# Side-chain swaps in a minibinder against a hemerythrin-like protein

The target was a hemerythrin-like domain-containing protein from Rhodospirillales.

Target sequence: MAFIQWDKSFSVGTTALDADHRRLIEILNRIYDSWQIDPSKVELDQLFDELLDYTDGHFNREESKLAARDYADLAAHHAQHERLREMVMAFRARHLAGNKPDALTEDMAKFLKTWLMDHILVEDMKYKSLFTAQP

Starting binder sequence: SREASDALFRLMTRIMKKQRRIDQAADAEIERLKAALGGDSELLDRLKQEVNQARDQAMDALMDEFKRRLEEIEQQ

All structures and binding outcomes here were predicted by computation, and none was measured in an assay.

## Helix 2 opposite the target's Met87 and Arg94

Round 1 applied F66Y to the starting design, whose Phe66, in helix 2, rested against the target's Met87 and Ala90. The modelled interaction got weaker, and the swap was dropped. Tyr66 hydrogen-bonded to the backbone of Met87 but lost Ala90, suggesting that the added hydroxyl disturbed a nonpolar fit.

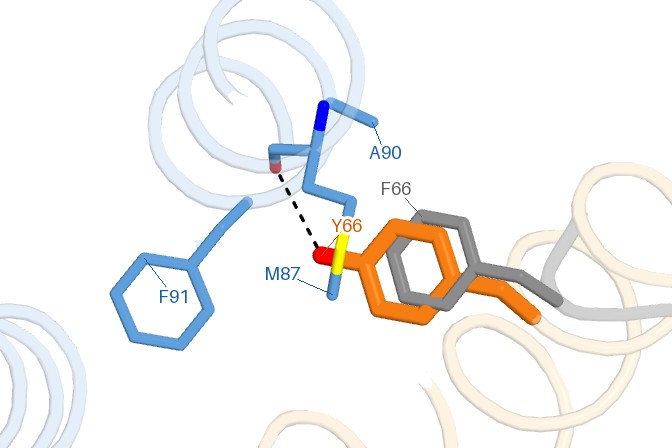
F66Y beside target Met87, Ala90 and Phe91, with the old side chain gray, the new one orange and target residues blue. Throughout, dashed lines are the polar contacts of just the one model drawn; the discussion ignores those that don't recur across predictions.

Round 2 tried E74N near the end of helix 2, where Glu74 only grazed the target's Arg94. This was predicted to improve binding, and the variant became the incumbent, the design on which further swaps were made. Asn74 also just brushed Arg94, while the binder's Ser5 gained contact with target Leu104. The local contacts did not explain the gain.

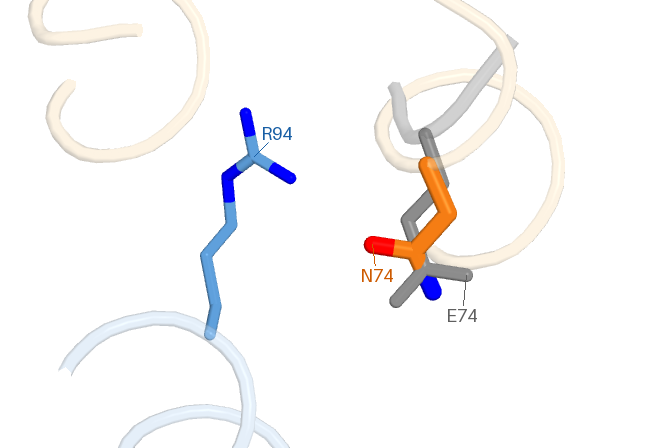
E74N near target Arg94, with the old binder laid onto the new pose.

## Helix 1 opposite the target's Lys126

In round 3, D27I replaced a helix 1 aspartate that formed a salt bridge with the target's Lys126 and lay near the like-charged Glu123. The swap was predicted to impair binding and was not kept. Ile27 scarcely reached Lys126, and the binder's Asp23 lost its hydrogen bond to target Gln80.

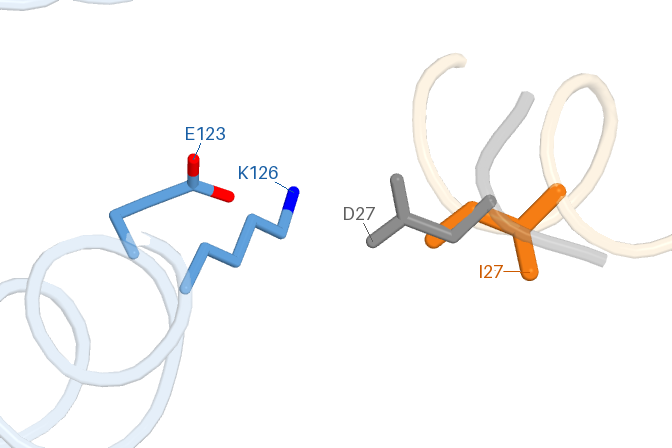
D27I with target Glu123 and Lys126.

Round 4 tested D27S at the same salt bridge. The modelled interaction got much weaker, so Asp27 stayed. Ser27 made only glancing contact with Lys126, and the binder's Arg20 no longer lay against target Asp118. Since neither a nonpolar nor a small polar residue could stand in, the salt bridge probably outweighed any repulsion from Glu123.

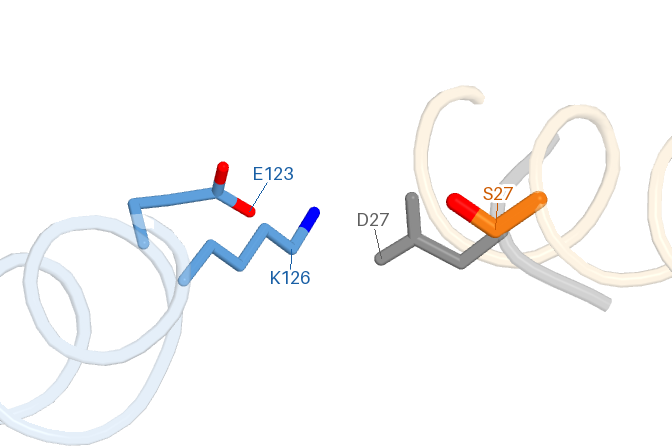
D27S with target Glu123 and Lys126.

## The binder's N-terminus and the nonpolar face of helix 1

Round 5 combined S1E and Q19W. The binder's Ser1, in the opening loop, had a backbone hydrogen bond with target Asn99, and Gln19, in helix 1, leaned on target Arg83. Predicted binding fell sharply, and the pair was discarded. The variant could not be placed reliably on the target. Tryptophan may have been too bulky, but its effect could not be separated from that of Glu1.

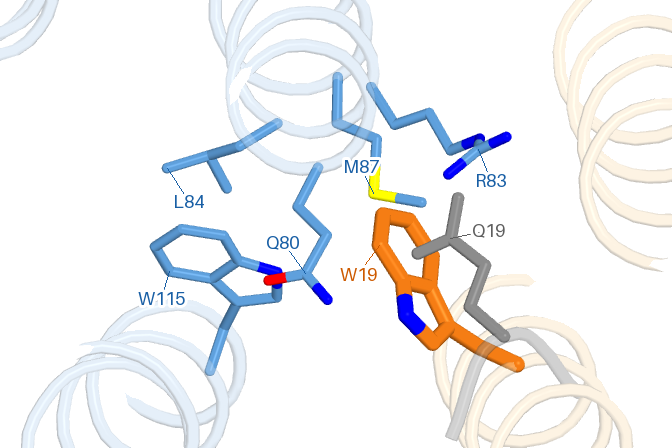
Q19W with target Gln80, Arg83, Leu84, Met87 and Trp115.

Round 6 introduced F9M in helix 1, where Phe9 contacted the target's Asp107 and Phe111. The modelled interaction got stronger, and Met9 joined the incumbent. It kept those partners and also reached Phe91 and Met108. A flexible thioether side chain probably followed this largely hydrophobic surface better than a rigid ring.

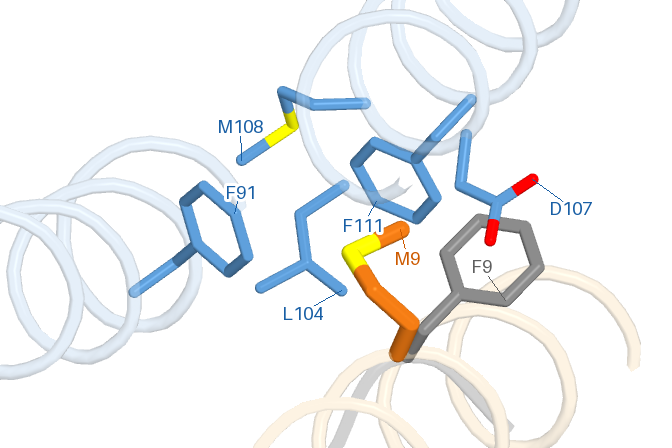
F9M among target Phe91, Leu104, Asp107, Met108 and Phe111.

Round 7 paired D6I with M12K, both in helix 1. Asp6 hardly met the target's Leu104, whereas Met12 nestled among its Met87, Phe91, Met108 and Phe111. The pair was predicted to impair binding severely and was rejected. No dependable binding geometry emerged. Burying a lysine charge in that greasy patch was a plausible cause, although neither swap was tested alone.

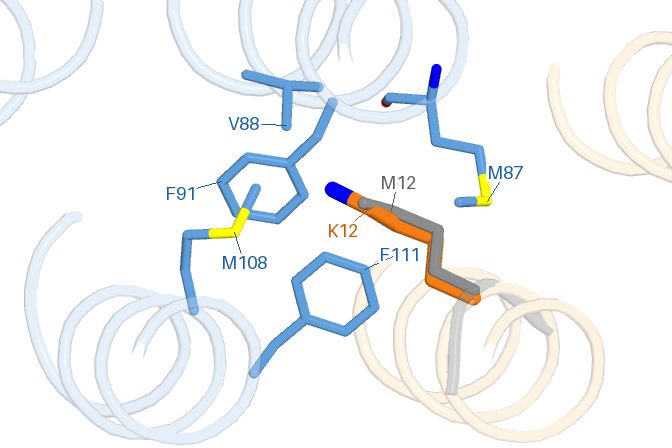
M12K with target Met87, Val88, Phe91, Met108 and Phe111, the variant laid onto the earlier design's pose.

Round 8 made L8K and M59Q. Leu8, in helix 1, lay against the target's Phe91 and Arg94, and Met59, in helix 2, against its Arg83. The modelled interaction became far weaker, leaving the incumbent unchanged. The variant's position on the target was uncertain. Both swaps traded nonpolar side chains for polar ones, and either could have cost useful packing.

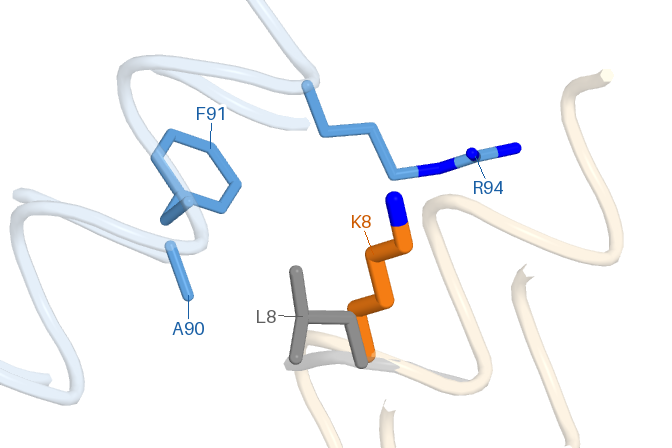
L8K with target Ala90, Phe91 and Arg94, the variant laid onto the earlier design's pose.

## Helix 2 opposite the target's Asp73 and Glu86

Round 9 brought N52K and K67R into helix 2. Asn52 had no consistent partner on the target, while Lys67 formed a salt bridge with its Glu86. Together the swaps were predicted to improve binding, and both were carried forward. Lys52 made a new salt bridge with target Asp73, and Arg67 preserved the one with Glu86. The added charge pairing may have helped, but neither swap could be credited separately.

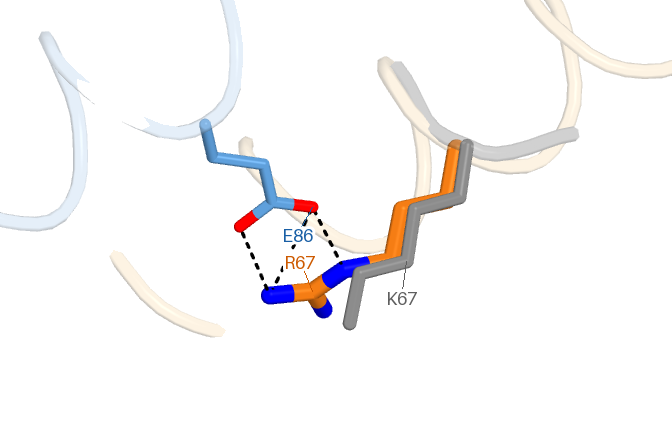
K67R beside target Glu86.

## Helix 1 opposite the target's Phe91 and Phe111

Round 10 placed A4W and M12W in helix 1. Ala4 only skimmed the target's Arg94, and Met12 sat against its Met87, Phe91 and Phe111. The modelled interaction weakened greatly, and neither swap was retained. The binder shifted, with Trp4 against target Ala90, Phe91 and Arg94, and Trp12 against Gln80, Arg83, Leu84, Met87, Phe111 and Trp115. The binder's Met9 lost Phe91, and its Ser5 moved from Leu104 to Asp107. Despite their broad contacts, one or both large rings probably pushed the helix out of its seat.

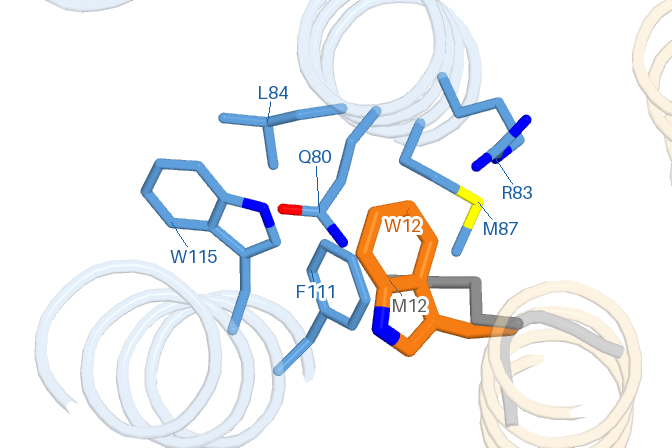
M12W with target Gln80, Arg83, Leu84, Met87, Phe111 and Trp115, the old binder laid onto the new pose.

## Helix 2 along the target's Arg83, Glu86 and Met87

In round 11, M63Y replaced a helix 2 methionine that lay across the target's Arg83 and Glu86. Predicted binding declined, and Met63 remained. Tyr63 touched Arg83 and Met87 instead. The binder's Arg2 gained a salt bridge with target Asp102, but its Asp23 lost the hydrogen bond to Gln80. These distant changes suggested that the ring was accommodated only by small adjustments across the interface.

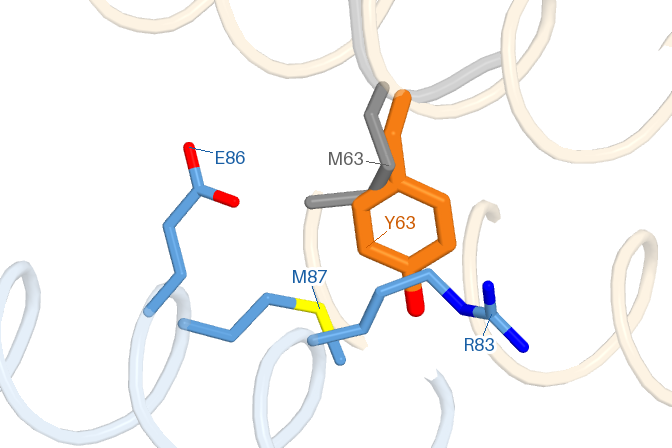
M63Y with target Arg83, Glu86 and Met87.

Round 12 tried F66Q, removing the ring that in the incumbent rested on the target's Met87. This was predicted to impair binding heavily and was set aside. Gln66 contacted target Arg83 and Met87 and hydrogen-bonded to the Arg83 backbone, while the binder's Met59 lost Arg83 and its Met9 lost Met108. As with tyrosine, a new hydrogen bond apparently could not replace the phenyl ring's fit.

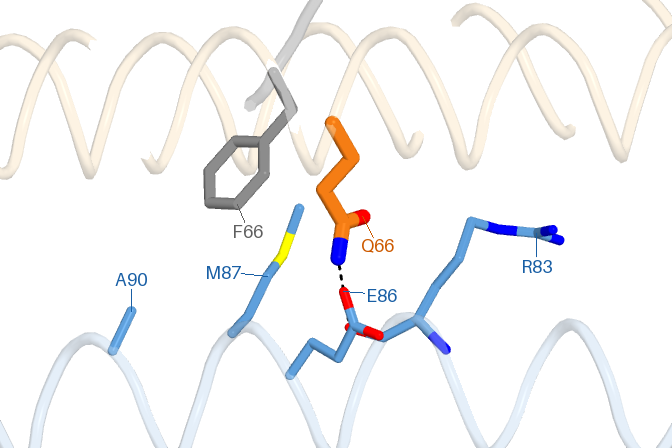
F66Q with target Arg83, Glu86, Met87 and Ala90.

Round 13 combined L8F with F66Y, changing the binder's Leu8, against target Phe91, and Phe66, against target Met87. The modelled interaction got much weaker, and the incumbent stood. No trustworthy placement was found. F66Y alone had been unfavorable in the starting design, so the extra bulk at position 8 could not be assigned the whole loss.

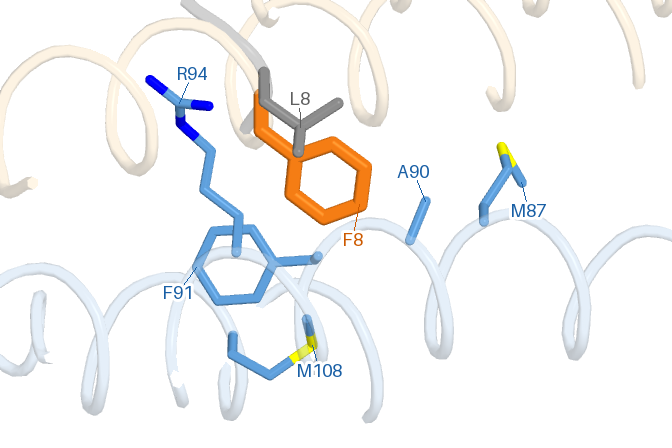
L8F with target Met87, Ala90, Phe91, Arg94 and Met108, the variant laid onto the earlier design's pose.

Round 14 tested F66M at the same contact with the target's Met87. Binding was predicted to suffer, so Phe66 was kept. Met66 lay against target Glu86 instead of Met87, and the binder's Met63 lost Glu86. With tyrosine, glutamine and methionine all falling short, the site seemed to favor the shape of an unsubstituted phenyl ring as well as its hydrophobicity.

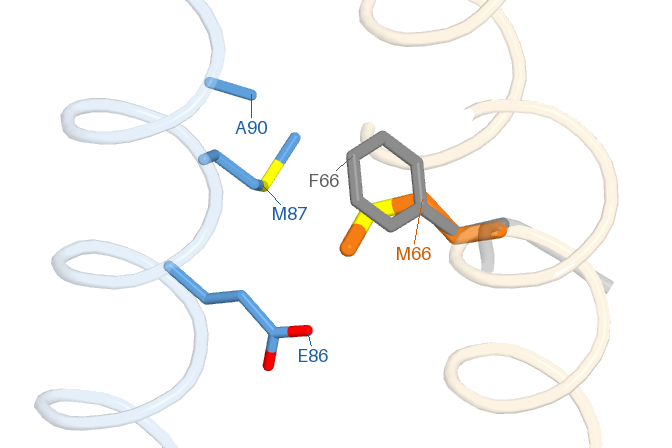
F66M with target Glu86, Met87 and Ala90.

## Helix 1 opposite the target's Asp118 and Glu123

Round 15 made R20L in helix 1, where Arg20 lay along the target's Asp118 and formed a salt bridge with it. The modelled interaction was essentially unchanged, and the swap was not adopted. Leu20 still touched Asp118, and the binder's Met12 gained target Val88. The salt bridge may have added little, or new packing may have offset its loss.

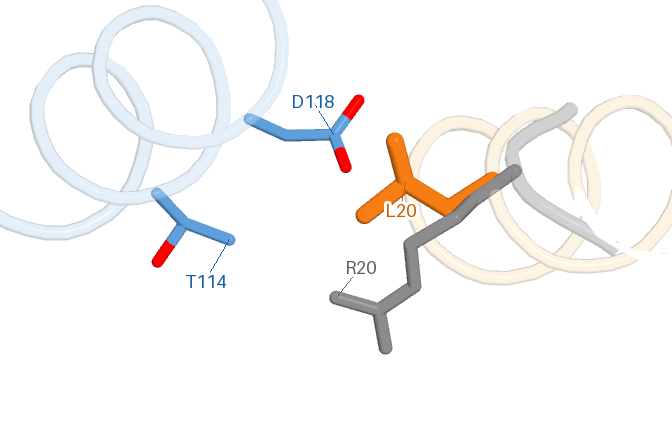
R20L with target Thr114 and Asp118.

Round 16 applied D23R to a helix 1 aspartate that hydrogen-bonded to the target's Gln80 and sat near its like-charged Glu123. Predicted binding stayed about level, and Asp23 was retained. Arg23 gave up the hydrogen bond but formed salt bridges with target Asp118 and Glu123. The cost of that lost bond and of stripping water from the charges may have cancelled the benefit.

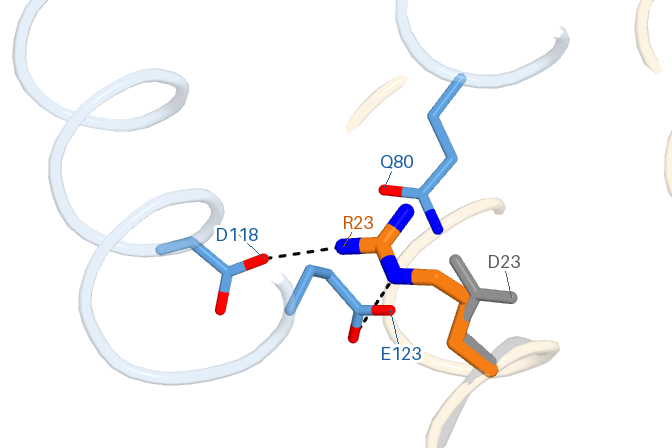
D23R with target Gln80, Asp118 and Glu123.

## The complete interface

The best design was the incumbent from round 9, carrying F9M, N52K, K67R and E74N. It was predicted to bind far more strongly than the starting design, with a confidently modelled interface in which its Asn74 hydrogen-bonded to target Arg94.

Final binder sequence: SREASDALMRLMTRIMKKQRRIDQAADAEIERLKAALGGDSELLDRLKQEVKQARDQAMDALMDEFRRRLEEINQQ

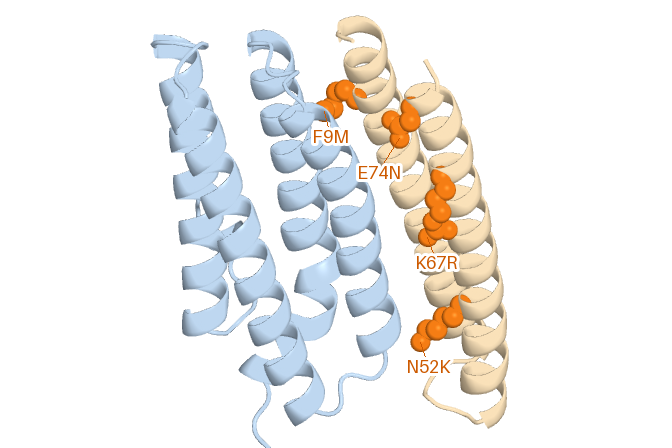
The whole final complex, with the target pale blue, the binder pale orange and the side chains that differ from the start as orange spheres.

The predictions favored covering the target's hydrophobic patch, from Met87 and Phe91 to Met108, Phe111 and Trp115, with medium-sized nonpolar side chains. The binder supplied Leu8, Met9, Met12, Ile15 and Met16, although the last two were never varied. From helix 2, phenylalanine was preferred at position 66, against target Met87, and methionine over tyrosine at 63, along target Arg83 and Glu86.

Around this core, the predictions favored an acidic binder residue at 27 for target Lys126, asparagine over glutamate at 74, and the combination of Lys52 and Arg67 for target Asp73 and Glu86. Binder positions 20 and 23 each tolerated a change of charge. The changes to avoid were neutralizing Asp27, replacing Phe66 and, on the evidence of paired swaps only, putting lysine or bulky rings at 8 or 12. Extra hydrogen bonds or salt bridges did not by themselves ensure stronger predicted binding.